# A nanobody against a hookworm protein, mutation by mutation

The starting design is a 114-residue nanobody that sets all three CDR loops and part of its framework against a cystatin domain-containing protein from Ancylostoma ceylanicum. Every structure and binding effect here is computed, not measured.

Target: MKTLVVILALCGLAYATNCPNLSEITKEDIDNVNTVALVTVSHAKGNVYKLNYAKYFDVTKTPPPTEYEHSRTLTIECGNKLEDFDYILGCKTETIDCKFARRYDKLTPEEKKLLKIEQ

Starting nanobody: DVQLQESGGGLVQAGGSLRLSCAASGSILSFYIIGWWRQAPGKEREFVARIIEPGIIDLADSVKGRFTISIDSAENTLALQMNRLKPEDTAVYYCFAIGPNYYWGQGTQVTVSS

In silico complex, binder last:
Amino acid sequence: MKTLVVILALCGLAYATNCPNLSEITKEDIDNVNTVALVTVSHAKGNVYKLNYAKYFDVTKTPPPTEYEHSRTLTIECGNKLEDFDYILGCKTETIDCKFARRYDKLTPEEKKLLKIEQ
Amino acid sequence: DVQLQESGGGLVQAGGSLRLSCAASGSILSFYIIGWWRQAPGKEREFVARIIEPGIIDLADSVKGRFTISIDSAENTLALQMNRLKPEDTAVYYCFAIGPNYYWGQGTQVTVSS
């Protein structure tokens, strides 16, 4: 038990996979994150993207922050690629452990309901 | 429905300037993001400039230092000031806004002759 904990602590960076799913957002996806935000995406270099945070949605158990950094960097650790477009980004730990990234212009009525986006 | 209407496009010589306007039917300050995309012949639309809630401006690298984006809340319009225009800036320019939906204008043609 203690040895396993020590091994995980020493290898923390090795198992952290920042690979947001690009598919339609589900209720389970929302339940598995702490933040959900509208971000703009610009490709910086390779698998690194510049993000600008526009709005947090109050749809998780964690209240949206009242003050936050608008400009951040996202490094995607898989083959998934983001377009230079606007996304709904869901993260367990912001920019480090992101679970989904969904193009805003592709949101279905069902997804907008989950996100509490008024129509 | 939100309606966006662009104006100010036209023909200009390289090195010249143009100012585009976008009028919105609803309050322009109610959108999360508002800005401009452009589409050159035979190419996909590309991002030009956007305003993200107050004071945050994001410009494409190809237009930094030449283009300025601003909101006139009294006139309820979005503007794009384009200076030192180049032939590669030739495109249809679209106003866009993000609120409950993603909204697009009809586009205005900008043609930069050498």

Numbering is sequential along each chain and follows no antibody scheme. In CDR1, Y32 and I33 rest on target L38. CDR2 covers target T40, N52 and A54, and its R50 forms a salt bridge with target D86. CDR3 meets target F85, D86, Y104, D105 and K112.

Each round mutates the reference, meaning the best design so far, and is judged against it.

## Round 1: Y32→F

Binder Y32 lies against target L38 and K55. What happens if it keeps its ring but loses its hydroxyl?

Prediction: The mutation is deleterious, and the starting design remains the reference. F32 touches the same residues, while binder Y102 loses contact with target F85. The local contacts do not explain the cost.

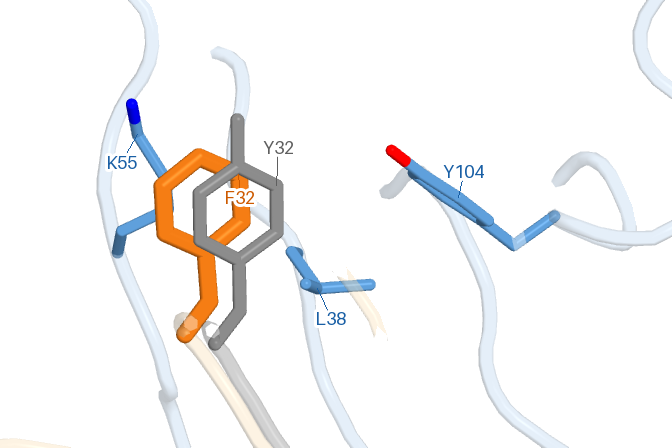
Y32→F near target L38, K55 and Y104, with the old side chain gray, the new one orange and target residues blue. In every panel, a dashed line is a polar contact in that particular model; some don't hold up in repeat predictions, and the text doesn't count them.

## Round 2: I98→Y/G99→L/N101→K

In CDR3, I98 touches target D86 and Y104, the G99 backbone hydrogen-bonds to target Y104, and N101 hydrogen-bonds to target K112. How does the loop respond to three larger side chains?

Prediction: Strongly deleterious, so the set is dropped. No reliable binding arrangement emerges. Crowding is plausible, as is repulsion between the new lysine and target K112, but no single mutation can be blamed.

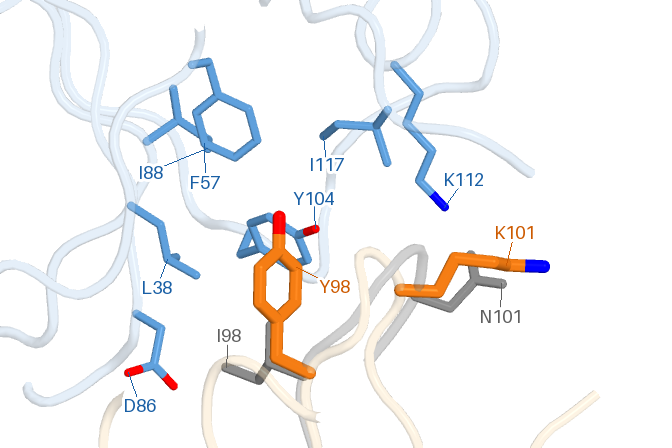
I98→Y and N101→K, laid onto the earlier pose, near target residues including D86, Y104 and K112.

## Round 3: P100→R

Binder P100, in CDR3, hydrogen-bonds to target K112 through its backbone. What comes of trading rigid proline for long, positively charged arginine?

Prediction: The trade is beneficial, and R100 enters the reference. It keeps the backbone bond and adds a hydrogen bond to the backbone of target E118, a longer reach that may explain the gain. Elsewhere, binder Y32 picks up target F57, while binder R50 loses its salt bridge.

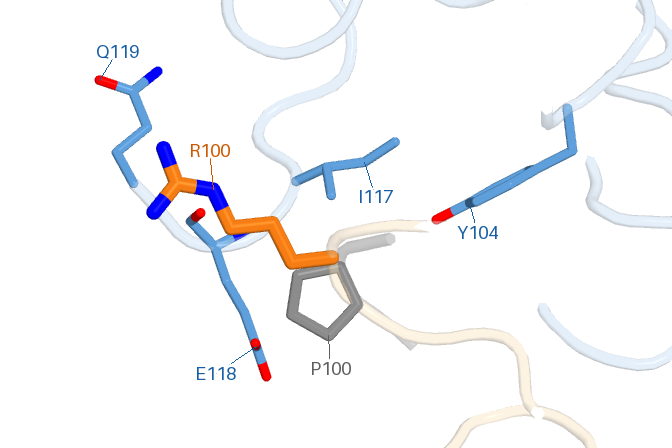
P100→R beside target Y104, I117, E118 and Q119.

## Round 4: D58→R/R100→E/Y102→I

In CDR2, D58 hydrogen-bonds to target N52. In CDR3, R100 bonds to target K112 and E118, while Y102 touches target F85, D86, Y104 and D105 and hydrogen-bonds to that D86. What do two charge reversals and the loss of a ring do?

Prediction: Together they are strongly deleterious and are discarded. The complex cannot be modelled with confidence. A glutamate near target E118 may be repelled, though the three effects cannot be separated.

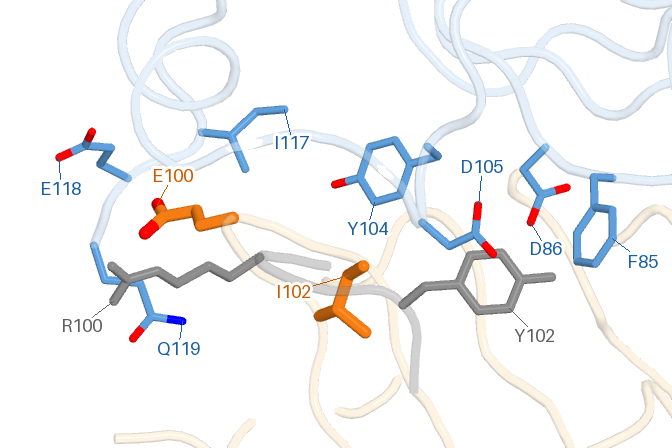
Y102→I and R100→E among target residues including F85, D86, D105 and E118.

## Round 5: F96→L

Binder F96, at the base of CDR3, only grazes target D86. Does it matter if leucine takes its place?

Prediction: Leucine is deleterious, so F96 stays. L96 has no lasting target contact. Binder R50 regains its salt bridge, but binder Y102 and W104 lose packing against target D86 and F85, respectively. The phenyl ring may help position its neighbours.

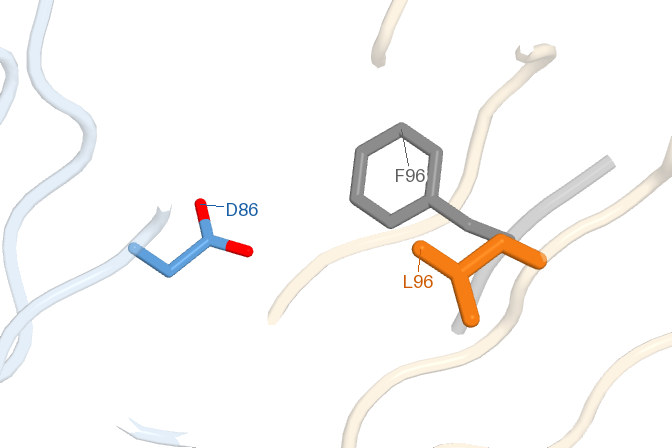
F96→L next to target D86.

## Round 6: D58→N

Binder D58 hydrogen-bonds to target N52. What follows from removing its charge while keeping its shape?

Prediction: The effect is neutral, and the reference keeps D58. N58 only brushes target N52, which suggests that the hydrogen bond contributes little.

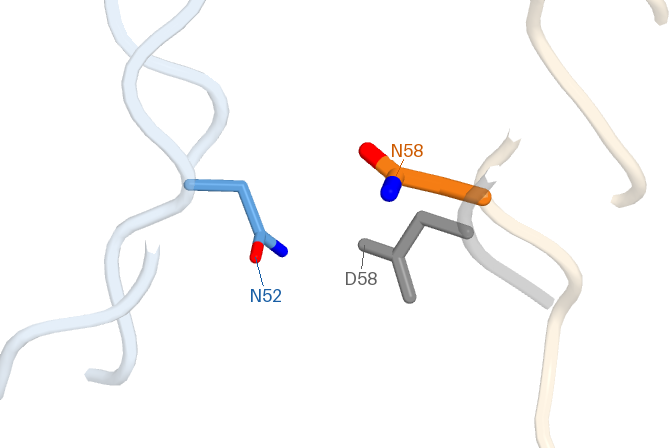
D58→N next to target N52.

## Round 7: P54→K/F96→I/Y102→L

P54 in CDR2 has no stable target contact, binder F96 skims target D86, and binder Y102 sits among target F85, D86, Y104 and D105. How does the design fare with a lysine in CDR2 and both rings replaced by aliphatic side chains?

Prediction: This combination is strongly deleterious and goes no further. With no trustworthy placement, the cause is uncertain. Losing F96 is costly in round 5 and may contribute here.

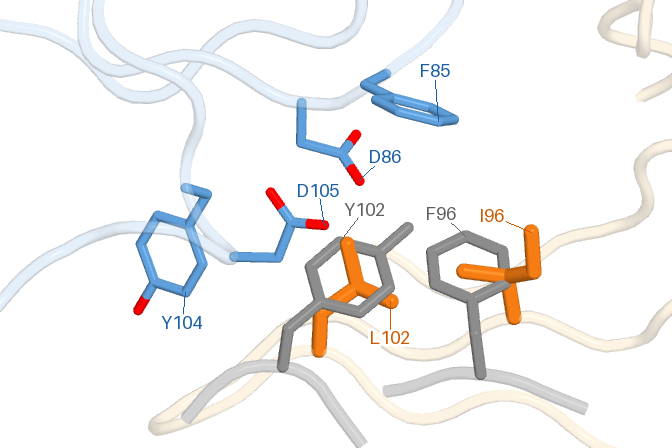
Y102→L and F96→I beside target F85, D86, Y104 and D105.

## Round 8: Y102→T

Binder Y102 spans target F85, D86, Y104 and D105, with a hydrogen bond to that D86. What does a small, polar threonine do here on its own?

Prediction: Threonine is beneficial, and T102 joins R100 in the reference. It touches only target D105, but binder I33 gains target D86, and binder I52 gains target T40 and N52. The smaller residue perhaps lets the other loops settle differently.

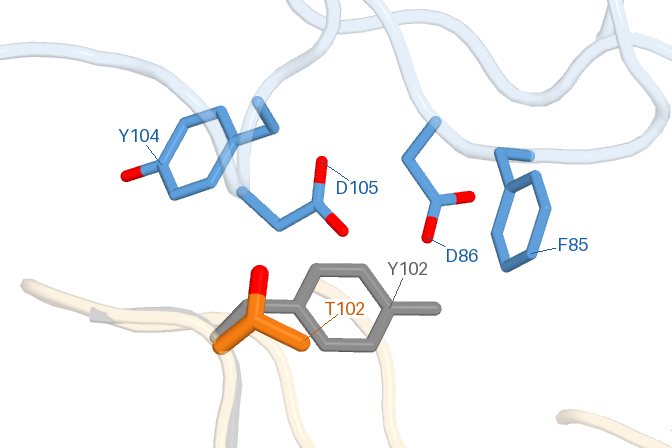
Y102→T beside target F85, D86, Y104 and D105.

## Round 9: L29→S

L29 in CDR1 makes no persistent contact with the target. Does swapping this hydrophobic residue for serine change anything?

Prediction: The swap is neutral and is not carried forward. S29 also stays clear of the target, which probably explains the indifference, although binder I98 loses contact with target L38.

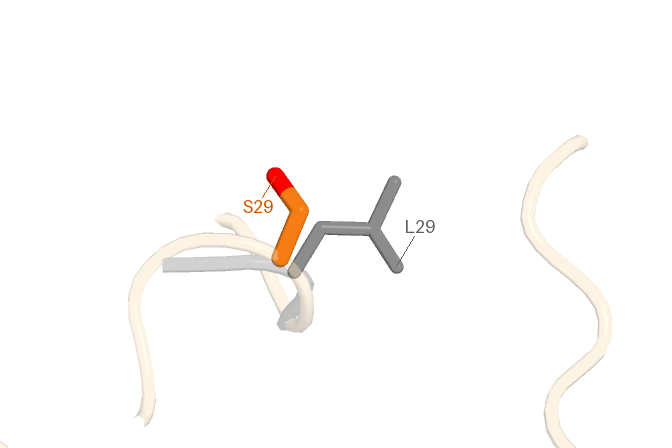
L29→S, with no target residue near enough to be drawn.

## Round 10: Y32→N

The ring of binder Y32 rests on target L38 and K55. What if the position stays polar but becomes short and nonaromatic?

Prediction: Asparagine is strongly deleterious, and Y32 remains. The variant finds no convincing seat on the target. A likely reason is that a small amide cannot cover leucine and the hydrocarbon stem of lysine as a ring does.

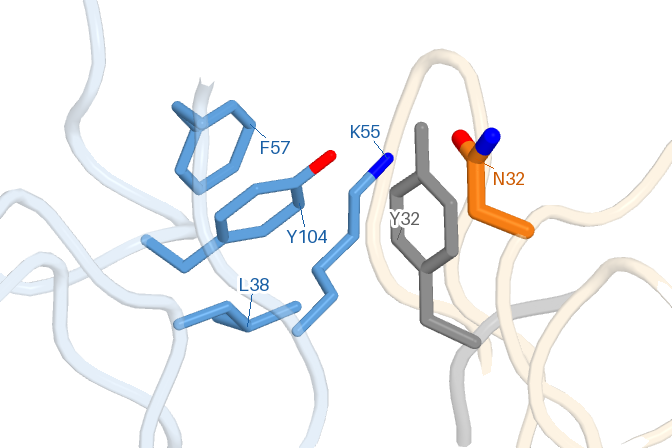
Y32→N near target L38, K55, F57 and Y104.

## Round 11: I52→T

I52 in CDR2 lies across target T40, N52 and A54. How does threonine, also branched but smaller and polar, compare?

Prediction: It is neutral, leaving the reference unchanged. T52 retains only target A54. Binder R50 gains a hydrogen bond to target T40 as binder D58 loses its bond to target N52, so gains and losses may cancel.

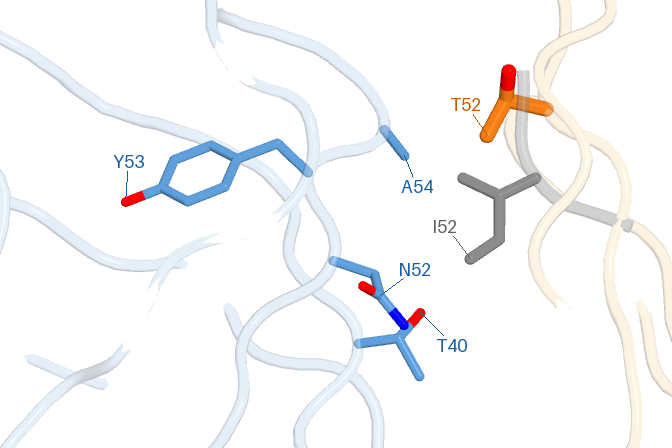
I52→T against target T40, N52, Y53 and A54.

## Round 12: N101→D

Binder N101 hydrogen-bonds to target K112. What is the effect of offering that lysine a negative charge?

Prediction: Neutral, so N101 is retained. D101 does form a salt bridge with target K112, but the cost of stripping water from the charges may offset their attraction.

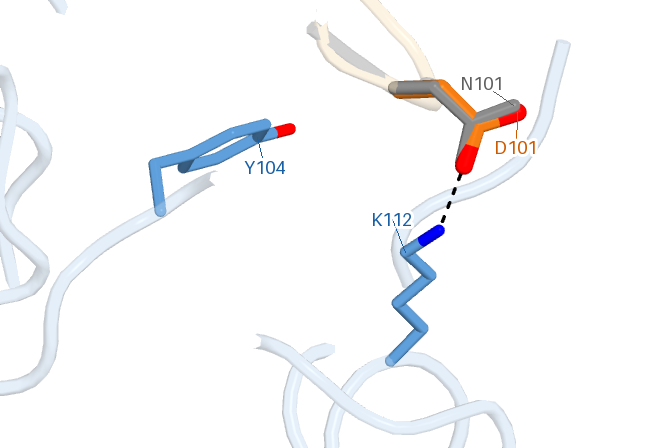
N101→D near target Y104 and K112.

## Round 13: I52→T/I98→V/T102→Y

Binder I52 touches target T40, N52 and A54; binder I98 touches target L38, D86 and Y104; binder T102 touches target D105. What happens when both isoleucines shrink and the tyrosine returns?

Prediction: The set is strongly beneficial, and all three mutations enter the reference alongside R100. T52 keeps target A54, V98 keeps the partners of isoleucine, and Y102 recovers its broad contact and its hydrogen bond to target D86. In the framework, W37 gains target T40 and R45 forms a salt bridge with target E83.

Earlier, I52→T alone is neutral and removing Y102 is beneficial, while I98→V is untested alone. The mutations may therefore cooperate, with smaller side chains letting the tyrosine and framework fit at once.

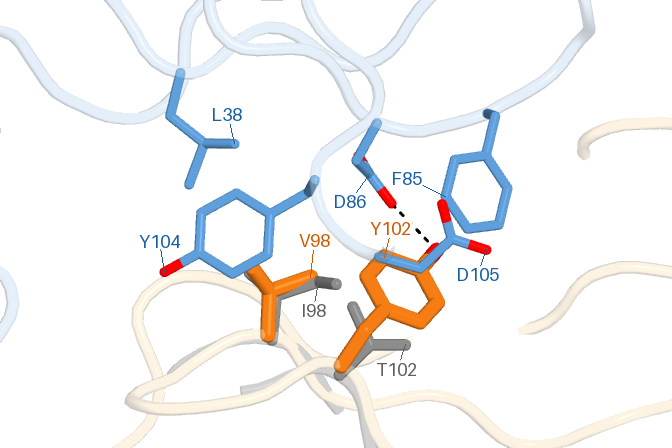
T102→Y and I98→V among target L38, F85, D86, Y104 and D105.

## Round 14: I33→W

I33 in CDR1 nestles against target L38 and A54. What does a much larger hydrophobic side chain do here?

Prediction: Tryptophan is strongly deleterious, and I33 stays. No dependable model of the complex results. The indole is probably too bulky for this spot against the target's strands.

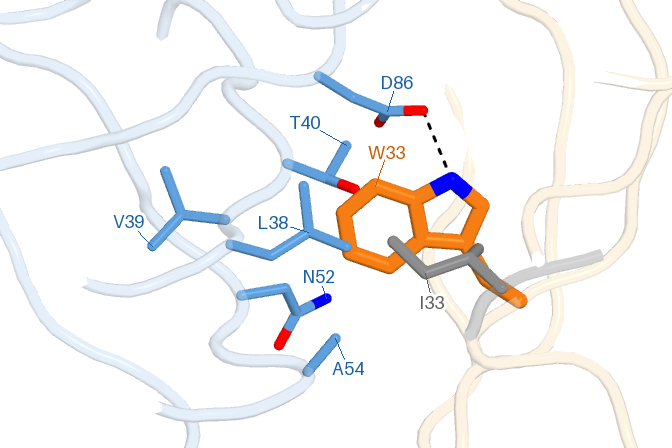
I33→W near target residues including L38, T40, A54 and D86.

## Round 15: R50→K

Binder R50 now hydrogen-bonds to target T40 and to the backbone of target N52 and Y53. How does lysine, with the same charge on a smaller head, perform?

Prediction: The exchange is neutral, and the reference keeps arginine. The lysine hydrogen-bonds to target T40 and N52, including the latter's backbone, so either long, positive donor seems to serve.

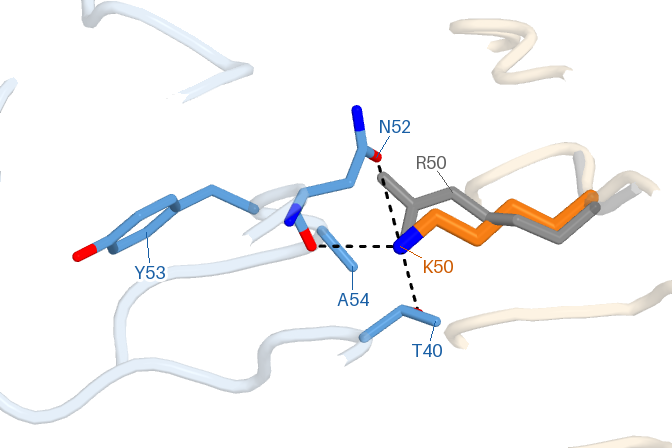
Binder R50→K against target T40, N52, Y53 and A54.

## Round 16: I33→F/R50→V/Y102→E

Binder I33 touches target L38 and A54, binder R50 bonds to target T40, N52 and Y53, and binder Y102 covers the patch around target D86 and D105. What results from a ring, a short hydrophobe and an acid in their places?

Prediction: The outcome is strongly deleterious, and none is kept. The binding geometry is too uncertain to read. Crowding, lost hydrogen bonds and repulsion from the target's aspartates could each contribute.

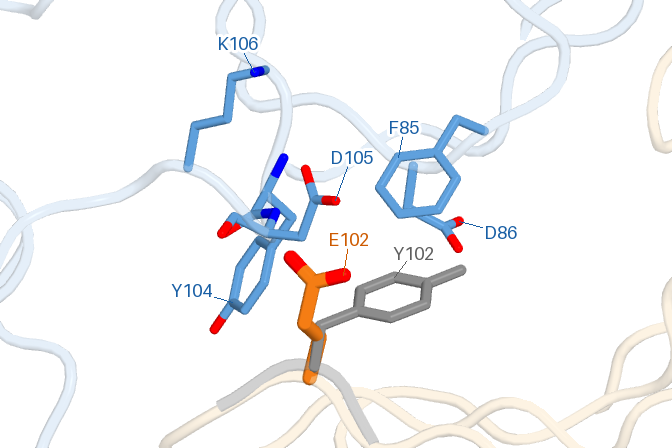
Y102→E, laid onto the earlier pose, near target F85, D86, Y104, D105 and K106.

## Round 17: I56→V

I56 in CDR2 leans on H70 in a target loop. What does trimming it by one carbon do?

Prediction: The trim is neutral and is not adopted. V56 hardly reaches target H70, suggesting that this contact matters little.

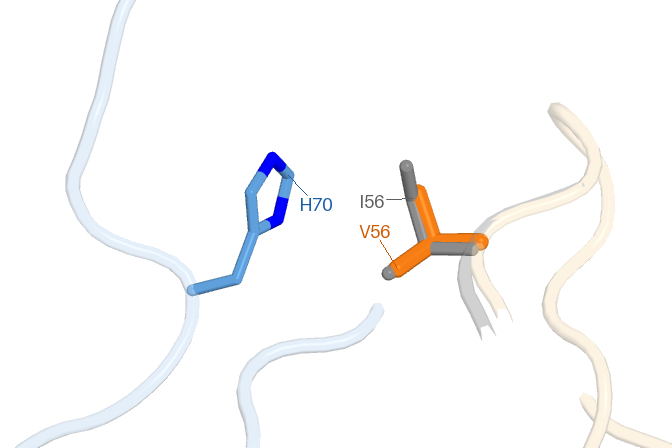
I56→V next to target H70.

## Round 18: Y32→F

Binder Y32 now touches target L38, K55, F57 and Y104. How does losing the hydroxyl play out in this reference?

Prediction: Here the mutation is neutral, and Y32 stays. F32 loses target Y104 but holds the rest. Since the same mutation is deleterious in round 1, the hydroxyl's value appears to depend on the surrounding interface.

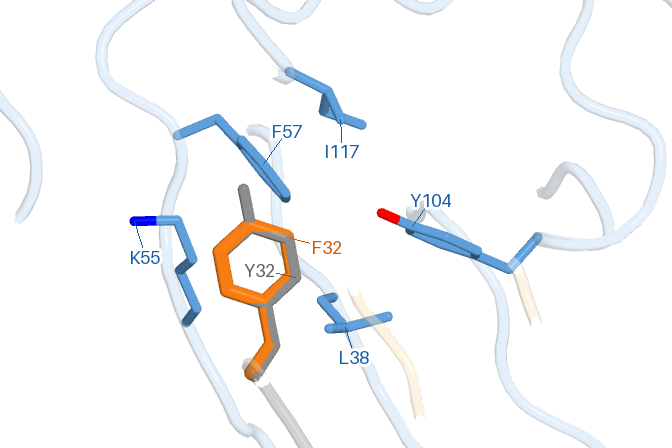
Y32→F near target L38, K55, F57, Y104 and I117.

## The best design: I52→T/I98→V/P100→R

The reference from round 13 is the best overall. Its three net mutations are together predicted to be strongly beneficial relative to the start, and its interface is modelled with confidence.

Final nanobody: DVQLQESGGGLVQAGGSLRLSCAASGSILSFYIIGWWRQAPGKEREFVARITEPGIIDLADSVKGRFTISIDSAENTLALQMNRLKPEDTAVYYCFAVGRNYYWGQGTQVTVSS

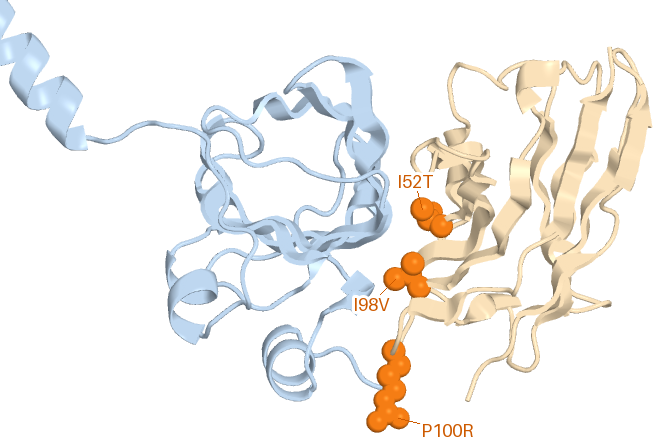
The final complex, with the target pale blue, the binder pale orange and the side chains that differ from the start as orange spheres.

## What does this target want from a binder?

The predictions favor hydrophobic cover for target L38 and its neighbours: an aromatic ring at binder position 32, with tyrosine the safer choice, and compact, branched side chains at 33 and 98. Facing target T40 and N52, they favor a long, positive hydrogen-bond donor at binder position 50, with room for threonine at 52.

In CDR3, they favor keeping F96 and placing arginine at 100, while binder residues 99 to 101 hydrogen-bond to target Y104 and K112. Position 102 depends on context: threonine is preferred alongside I52 and I98, but the best design pairs tyrosine with T52 and V98. There, framework W37, R45, F47 and W104 also engage the target stretch from E83 to F85.

The predictions argue against asparagine at binder position 32 and tryptophan at 33. Less certainly, because these changes come only in combinations, they disfavor bulk at 98 and 99 and acids at 100 and 102. An added salt bridge or a longer list of contacts does not by itself improve predicted binding.